Client: How does a nanobody grip a largely helical surface where greasy side chains sit among acidic ones? That is the problem posed by this site on a DUF1048 domain-containing protein from Bacillota.

The target sequence is: MFKWYKKYREEKRDYKLYKKRIAALPEDYKTAMKAIETYLWNFAKGAGMFEILKNVLEMFENAAADNLELKAVIGDDLAEFADNLLNEYPEETWMDKQRTKLRDSIK

The starting nanobody is: QVQLVESGGGLVQAGGSLTLSCVASGRTPSIFRVGWFRQAPGKEREFVAAIRWRGGRTNYADSVKGRFTISRDDAKNTVYLQMNSLKPEETAVYYCAAIVLLRDSGKFTANLYWGQGTQVTVSS

Predicted structure:
């Protein structure tokens, strides 16, 4: 089996599982997870954003299993939470890529 | 990672006051939010109050608004819960929890860490 084909199959399987896991969340968590996904992909420069999303999903699954309400976990401002995810990984955004190009233009 | 240690629990008369502390250690700059939750025997764990690590924005459960104040001492990595006008039904184990958004060796993690809890008993 070619290395490229094996990787492609693994990534497709991962995405299918991710979608199924979101569908299994309680409604408040499911709505937030979908909104975060849509928001973050507007900034994504590549596949690294998917790793961030999978990790947030795992945290939401654990919080939901503990019967915690979504707002008790992330607060009442979903955009603020999502922006903090972006701030921890600025290199995963196209905005940071453009800023880096600007900095490097005079080196 | 992040470790949380609660203190300040104890026995207090109804109408009295108590201050809880939660000391955070480890990767504390990666903390997004710290909250207090409580669990009475036979009941589900419920949200009490939370504070953003940066910026200090606070949130409160409706049942404690005006009576409880959450705050942070940046220098000590400590979150406080000042509880005033305590009611007997607020008898519970109080837990500190932190949401940590951590980048480690290129790997992102988002985790919820719990302290071990501190008992608050409000006598009538």
């Amino acid at each position: 089996m070619f290395k490229w084909y094996k990787k492609y199959r693994e990534e497709k399987r991962d995405y299918k599982l991710y979608k199924k896991r979101i569908a299994a969340l309680p409604e408040d968590y499911k709505t937030a997870m979908k909104a975060i996904e849509t928001y973050l992909w507007n900034f994504a420069k590549g596949a690294g954003m998917f790793e961030i999303l999978k990790n947030v999903l795992e945290m939401f699954e654990n919080a939901a299993a503990d019967n915690l309400e979504l707002k008790a976990v992330i607060g009442d401002d979903l955009a603020e939470f999502a922006d903090n995810l972006l701030n921890e990984y600025p290199e995963e955004t196209w905005m940071d890529k453009q800023r880096t190009k600007l900095r490097d233009s005079i080196k | 990672q992040v470790q949380l240690v609660e203190s300040g629990g104890g026995l207090v008369q109804a109408g009295g006051s108590l201050t809880l502390s939660c000391v955070a250690s480890g990767r504390t700059p990666s903390i997004f939010r710290v909250g207090w939750f409580r669990q009475a025997p036979g009941k589900e764990r419920e949200f009490v109050a939370a504070i953003r690590w940066r910026g200090g924005r606070t949130n409160y459960a409706d049942s404690v608004k005006g009576r409880f104040t959450i705050s942070r001492d940046d220098a000590k990595n400590t979150v406080y819960l000042q509880m005033n006008s305590l009611k007997p039904e607020e008898t519970a184990v109080y837990y500190c929890a932190a949401i940590v958004l951590l980048r480690d060796s290129g790997k992102f993690t988002a985790n919820l860490y719990w302290g071990q809890g501190t008992q608050v008993t409000v006598s009538s």

Consultant: It has to cover nonpolar groups without stranding charges away from water. Everything I describe, structures and outcomes alike, is computed and may not reflect real binding. Numbering is sequential along each chain, not an antibody scheme. Substitutions are always in the binder, and each design is compared with the template, the best so far.

Client: In which direction does Phe32Tyr + Arg54Asn push binding?

Consultant: Upward, by prediction, so this becomes the template. In CDR1, Tyr32 keeps the phenylalanine's packing against target Phe81 and Asn84 and adds a hydrogen bond to the Phe81 backbone. In CDR2, Arg54 only grazes the target, and Asn54 makes no lasting contact. The new hydroxyl plausibly helps, though neither substitution is isolated.

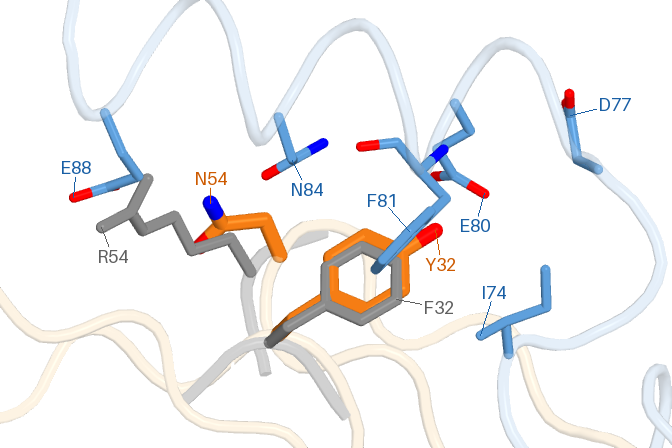
Phe32Tyr + Arg54Asn near target Phe81, Asn84 and Glu88, with old side chains gray, new ones orange and target residues blue. In every panel, a dashed line is a polar contact in that particular model; the text goes by what most predictions agree on, which may be fewer bonds.

Client: How would Arg57His change the interaction with the target?

Consultant: It is predicted to weaken it greatly. Arg57, in CDR2, forms salt bridges with target Asp76 and Glu80. Histidine, shorter and mostly uncharged, holds on to neither, suggesting that this acidic patch needs a long, positive partner.

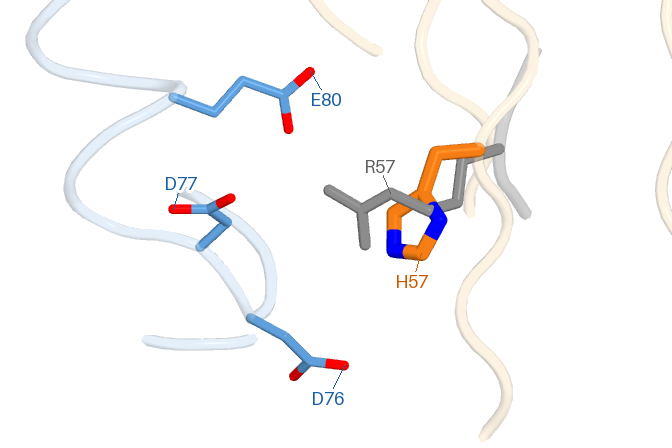
Arg57His beside target Asp76, Asp77 and Glu80.

Client: Does Ala110Val do anything to binding at all?

Consultant: Yes, it strengthens predicted binding, and it joins the template. Ala110, in CDR3, merely brushes target Asn55, Val56 and Met59. Valine rests against them, reaches Phe81 and Leu85, and hydrogen-bonds to Asn55 through its backbone. It seems to fill space that alanine leaves empty.

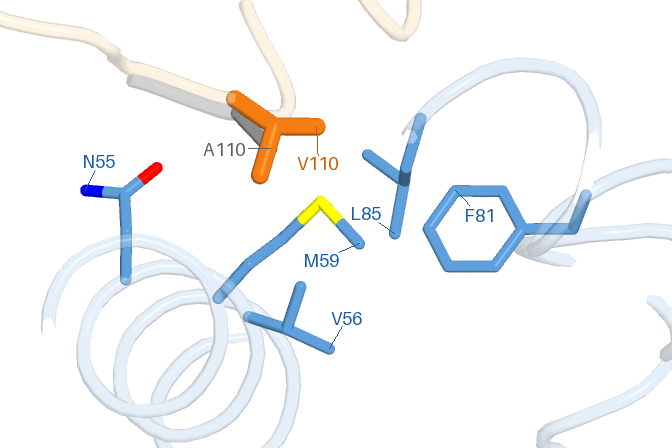
Ala110Val among target Asn55, Val56, Met59, Phe81 and Leu85.

Client: Which way does Pro29Ser + Arg33Ala move binding?

Consultant: Sharply downward in the prediction, with no reliable bound arrangement. Both lie in CDR1. Pro29 has no stable contact, whereas Arg33 hydrogen-bonds to the backbone of target Ala72 and Val73 and lies against Ile74 and Gly75. Losing arginine is the likelier cause, though replacing proline could also loosen the loop.

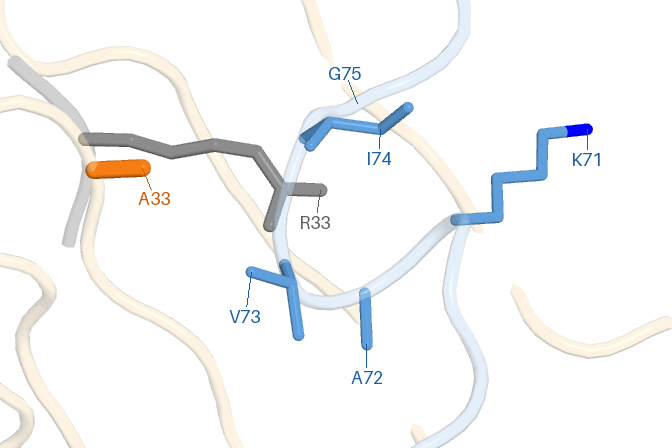
Arg33Ala beside the target stretch from Lys71 to Gly75.

Client: How would Tyr32Arg affect the interaction?

Consultant: It is expected to weaken it severely, and no convincing complex forms. Tyr32 lies against target Glu80, Phe81 and Asn84. Despite the nearby acids, a flexible cation apparently cannot replace that ring.

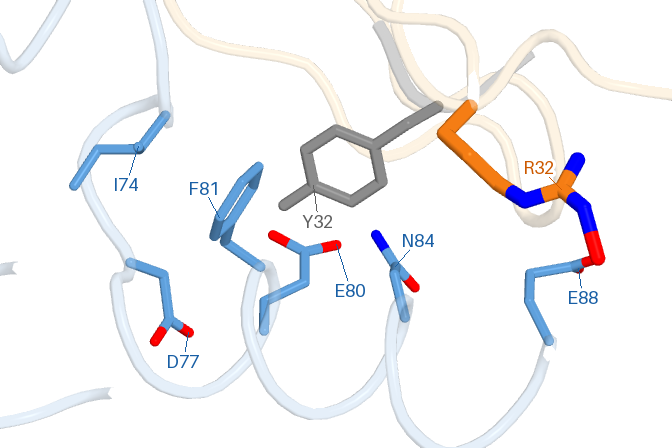
Tyr32Arg near target Glu80, Phe81 and Asn84.

Client: Does Arg33His + Phe108Arg make any difference?

Consultant: Yes, modelled binding weakens. His33 keeps the backbone bond to target Val73 but loses the one to Ala72. In CDR3, Arg108 still touches target Tyr89 and gains a salt bridge with Glu92, while binder Val110 slips off Asn55 and Val56. The new charge pair does not seem to repay the losses.

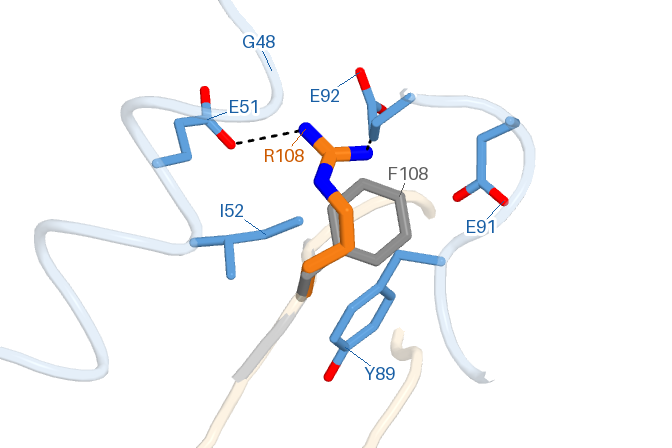
Phe108Arg near target Ile52, Tyr89 and Glu92.

Client: Where does Ser30His + Ile99Leu + Leu101Ile take binding?

Consultant: Upward, as computed, and all three enter the template. In CDR3, Leu99 keeps target Met59 and Ile74 and trades Val73 for Phe81. Ile101 keeps Leu85 and trades Glu88 for Phe81 and Asn84. His30, in CDR1, gives up serine's hydrogen bond to Glu88, which binder Arg103 now engages. Better packing around Phe81 may explain the gain, but credit cannot be divided.

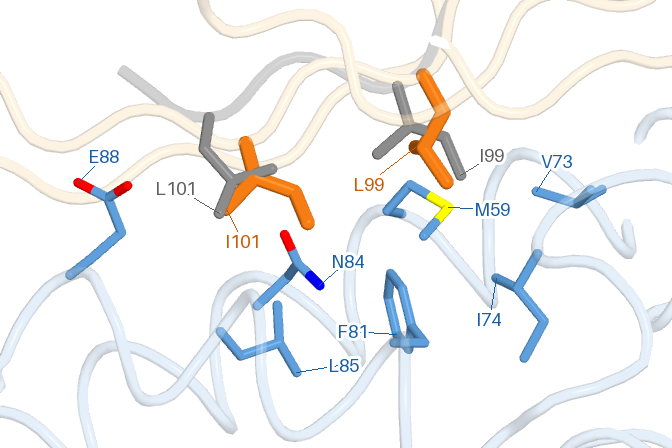
Ile99Leu + Leu101Ile around target Met59, Ile74, Phe81 and Leu85.

Client: What would Arg33Leu do to the interaction?

Consultant: It would weaken it drastically, according to the prediction, which finds no dependable placement. Arg33 now hydrogen-bonds to the backbone of target Lys71, Ala72 and Val73. Leucine's side chain cannot donate such bonds, and because it is the only change, this points to arginine's polar tip as an anchor.

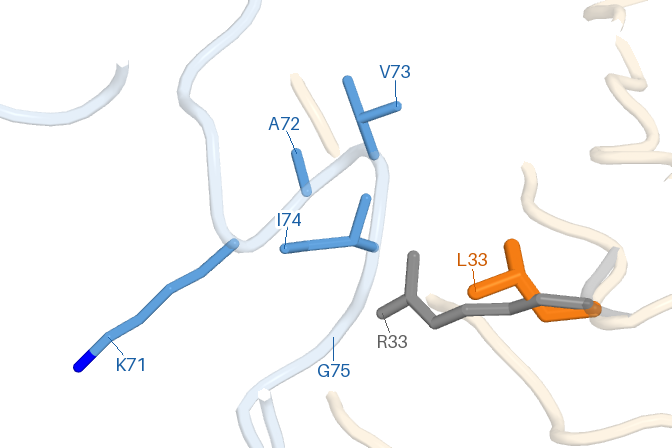
Arg33Leu, laid onto the earlier design's pose, beside target Lys71 to Gly75.

Client: Does Arg103Trp + Thr109Tyr + Val110Tyr alter binding?

Consultant: Yes, predicted binding falls steeply, leaving no trustworthy complex. Arg103 hydrogen-bonds with target Glu88 and pairs with Glu91, Thr109 skims Asn55, and Val110 sits against Val56 and Met59. Three large rings in CDR3 may crowd the interface while also removing a useful charge.

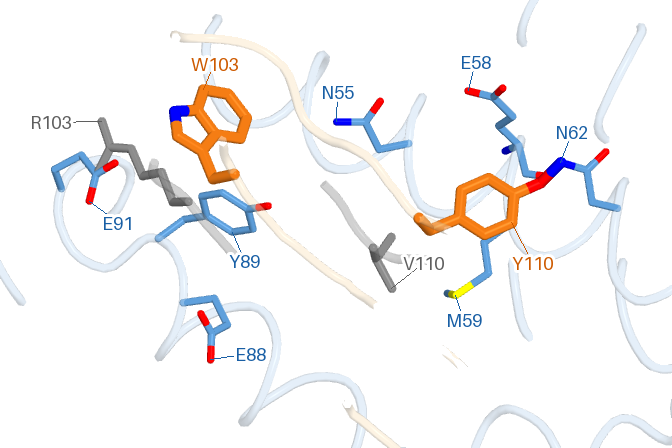
Val110Tyr and Arg103Trp near target Asn55, Met59, Glu88 and Glu91.

Client: In which direction does Val110Phe push binding?

Consultant: Far downward, by prediction. Phenylalanine keeps valine's contacts and adds target Phe81 and Leu85. However, binder Leu99 loses Phe81, Ile101 loses Asn84, and Arg103 loses its backbone bond to Glu88. I infer that the ring displaces its neighbours, so touching more is not fitting better.

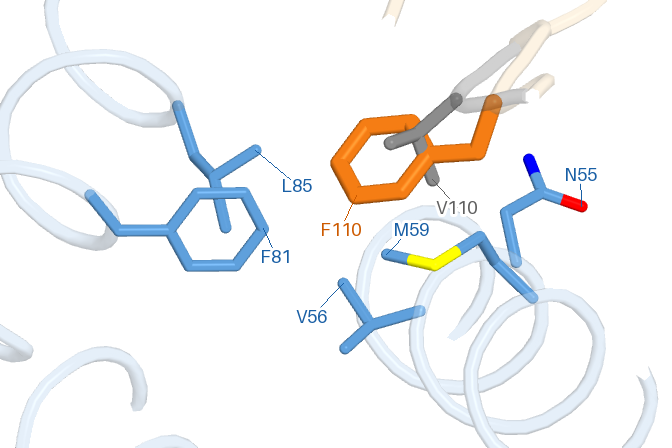
Val110Phe among target Val56, Met59, Phe81 and Leu85.

Client: How would Arg52Lys + Arg57Lys + Phe108Met change the interaction?

Consultant: It is expected to weaken it. The CDR2 lysines preserve the salt bridges, Lys52 with target Glu80 and Lys57 with Asp76. Met108 keeps Ile52 and Glu88 and gains Leu85, but leaves Tyr89, and binder Val110 loses Val56. The missing ring is a reasonable suspect, although the lysines may contribute.

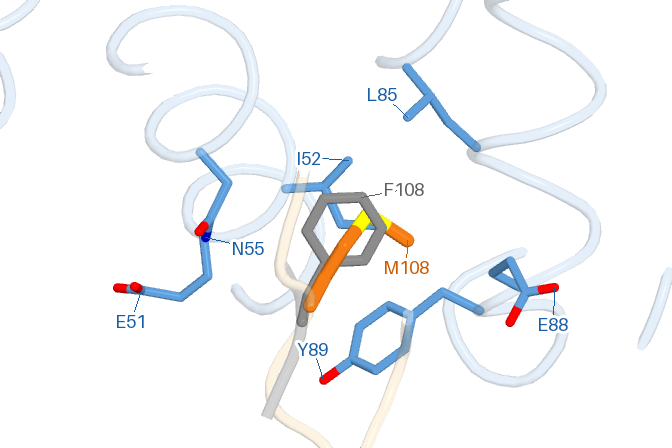
Phe108Met near target Ile52, Leu85, Glu88 and Tyr89.

Client: Does Phe108Leu alone do anything?

Consultant: Yes, it weakens modelled binding. Leucine touches the same target residues, Ile52, Asn55, Glu88 and Tyr89, yet binder Val110 loses Asn55 and Val56. Val110 loses ground with arginine and methionine at 108 too, so the ring may help seat this stretch of CDR3.

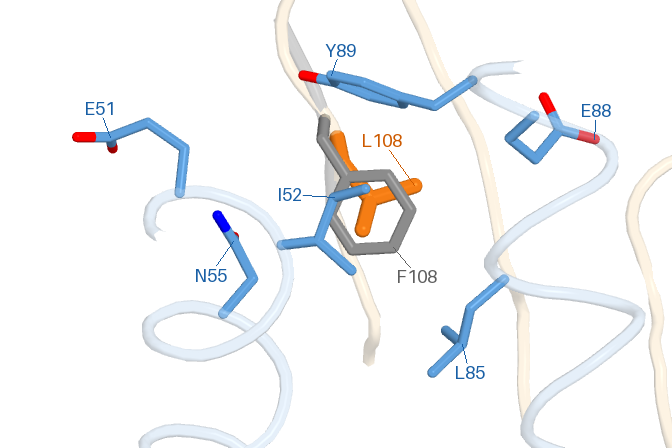
Phe108Leu near target Ile52, Asn55, Glu88 and Tyr89.

Client: Which way does Arg52Met + Leu112Met move binding?

Consultant: Nowhere much; predicted binding stays put, as does the template. Met52 gives up the salt bridge with target Glu80, while Met112, in CDR3, settles against Val73, which leucine only brushes. Binder Arg103 switches from Glu91 to Glu51. Either the Glu80 bridge is dispensable or these changes offset its loss.

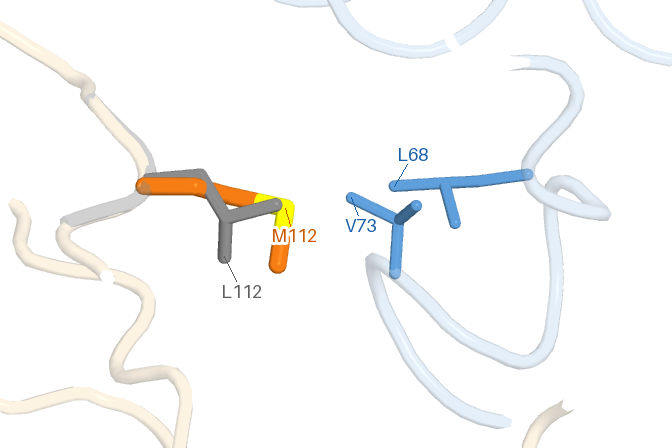
Leu112Met near target Leu68 and Val73.

Client: How would Leu99Phe + Arg103Ile affect the interaction?

Consultant: It would weaken it greatly, by prediction. Phe99 touches target Val73 in place of Met59, Ile74 and Phe81. Ile103 rests on Glu88 but loses arginine's hydrogen bonds and its bridge to Glu91. Binder Tyr32 also loses its bond to Phe81. Both core packing and polar pairing appear to suffer.

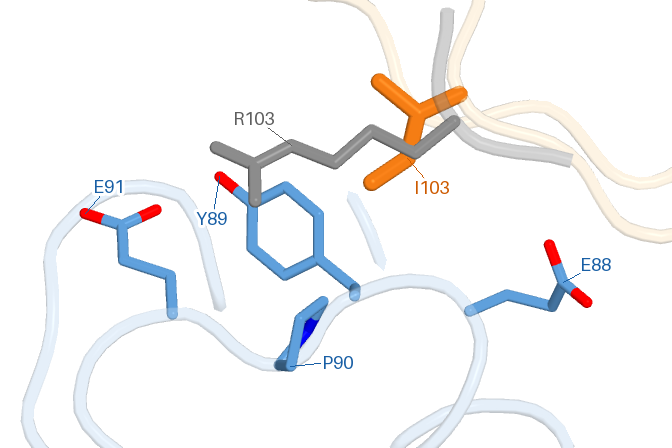
Arg103Ile beside target Glu88, Tyr89 and Glu91.

Client: Does Arg33Phe + Ile101Val have any effect?

Consultant: Yes, computed binding drops sharply, and no credible complex emerges. Phenylalanine cannot supply arginine's hydrogen bonds to the target backbone, and valine offers less than isoleucine to target Phe81, Asn84 and Leu85. Given Arg33Leu, losing arginine could suffice, so valine's effect remains unknown.

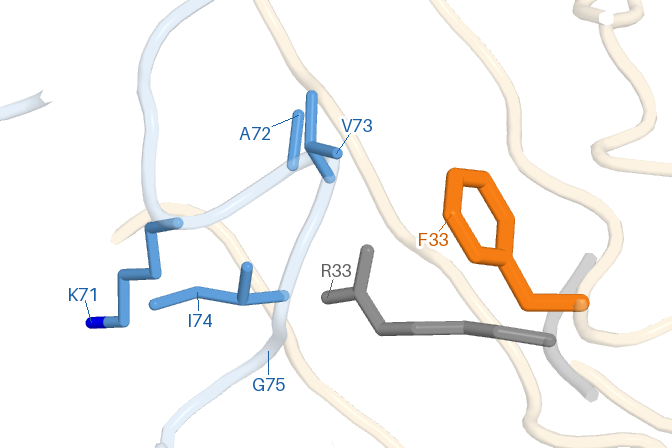
Arg33Phe beside target Lys71 to Gly75.

Client: Where does His30Ser + Asn54Ser + Leu102Phe take binding?

Consultant: It stays about level in the prediction, so the template stands. Binder positions 30 and 54 make no lasting contact before or after, and CDR3 position 102 only grazes target Glu88 with either side chain. Arg103 again swaps Glu91 for Glu51. These peripheral positions seem tolerant.

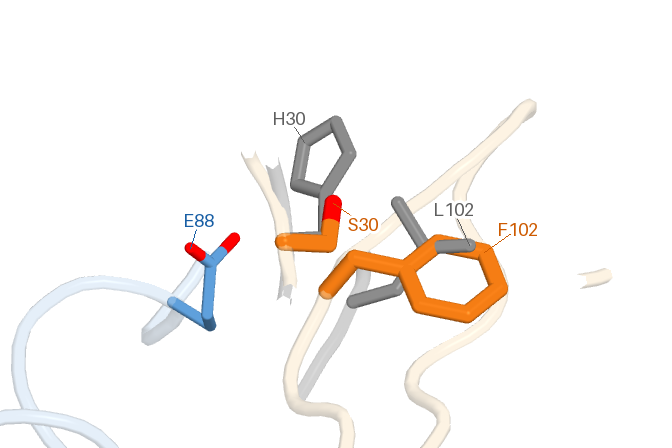
Leu102Phe and His30Ser with target Glu88.

Client: What would Asn59Ile + Ile101Phe + Arg103Asp do to the interaction?

Consultant: They are expected to weaken it greatly. Ile59, in CDR2, lies closer against target Gly75 and Asp76 than asparagine does, and Phe101 adds Glu88 to isoleucine's contacts. Asp103, though, puts a negative charge near Glu91, replacing a salt bridge. Repulsion is the natural reading, although the other substitutions may share the blame.

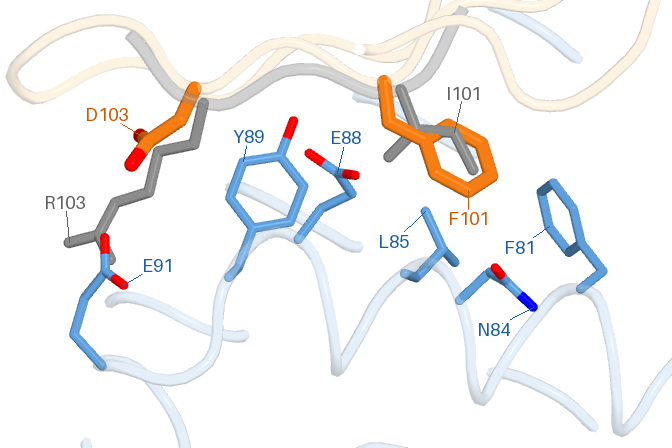
Ile101Phe and Arg103Asp near target Phe81, Leu85, Glu88 and Glu91.

Client: Does Leu99Tyr change binding at all?

Consultant: Yes, it severely weakens predicted binding, with no reliable docking. Leu99 nestles among target Met59, Ile74 and Phe81. Together with the Phe99 design, this suggests the space is ill suited to an aromatic ring.

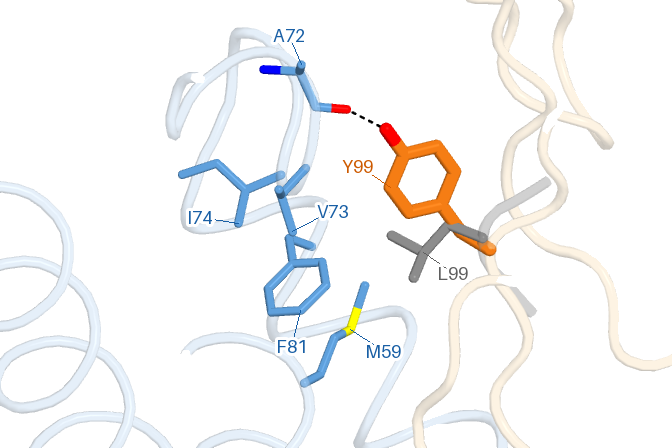
Leu99Tyr among target Met59, Ile74 and Phe81.

Client: In which direction does Tyr32Asn + Leu99Phe + Arg103Tyr push binding?

Consultant: Steeply downward, as modelled, and the complex is not placed with any certainty. The design removes the ring against target Phe81, enlarges the side chain beside Met59, and drops the charge facing Glu91. Any of these could contribute.

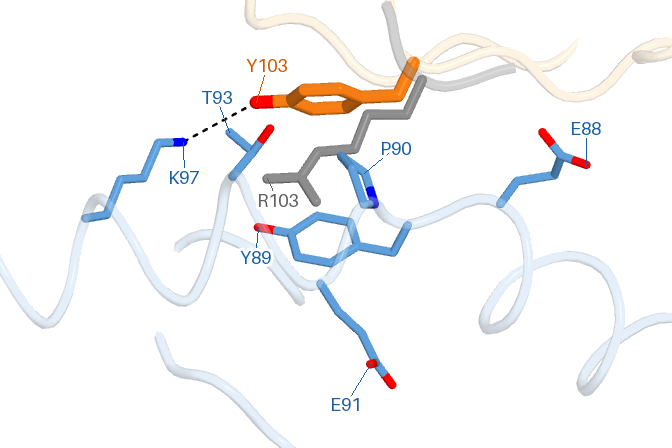
Arg103Tyr near target Glu88, Tyr89 and Glu91.

Client: Which design is best overall?

Consultant: The template carrying Ser30His + Phe32Tyr + Arg54Asn + Ile99Leu + Leu101Ile + Ala110Val. It is predicted to bind far better than the starting nanobody, with a confidently modelled interface.

Its sequence is: QVQLVESGGGLVQAGGSLTLSCVASGRTPHIYRVGWFRQAPGKEREFVAAIRWNGGRTNYADSVKGRFTISRDDAKNTVYLQMNSLKPEETAVYYCAALVILRDSGKFTVNLYWGQGTQVTVSS

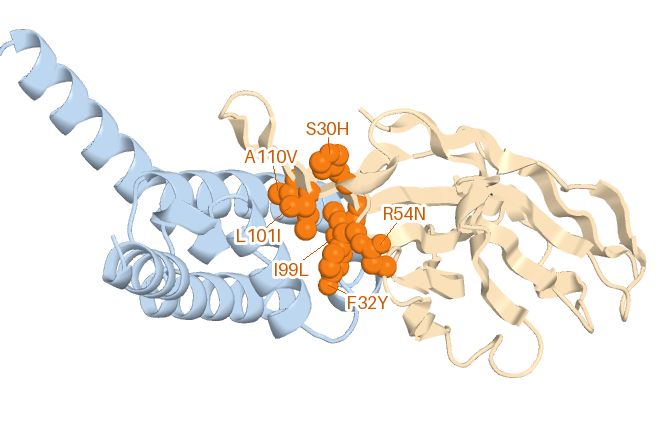
The whole final complex, with the target pale blue, the binder pale orange and side chains that differ from the start as orange spheres.

Client: So what does this target want from a binder?

Consultant: The predictions favor moderately sized aliphatic side chains over the target's Val56, Met59, Ile74, Phe81 and Leu85, supplied by binder Leu99, Ile101 and Val110. They favor rings at binder Tyr32, against target Phe81 and Asn84, and Phe108, against target Ile52 and Tyr89. Framework Phe37, Phe47 and Trp114 cover target Leu68 and Ala72, though they are never varied.

For polar contacts, they favor binder Arg33 bonding to the target backbone from Lys71 to Val73, and a long cation at 57 facing target Asp76. Arg103, near target Glu88 and Glu91, also looks worth keeping, although it is never replaced alone. Binder positions 30, 54 and 102 appear more forgiving, and possibly 52.

They argue against aromatic rings at 99 or 110, removing the rings at 32 or 108, a nonpolar side chain at 33, and, more tentatively, an acid at 103.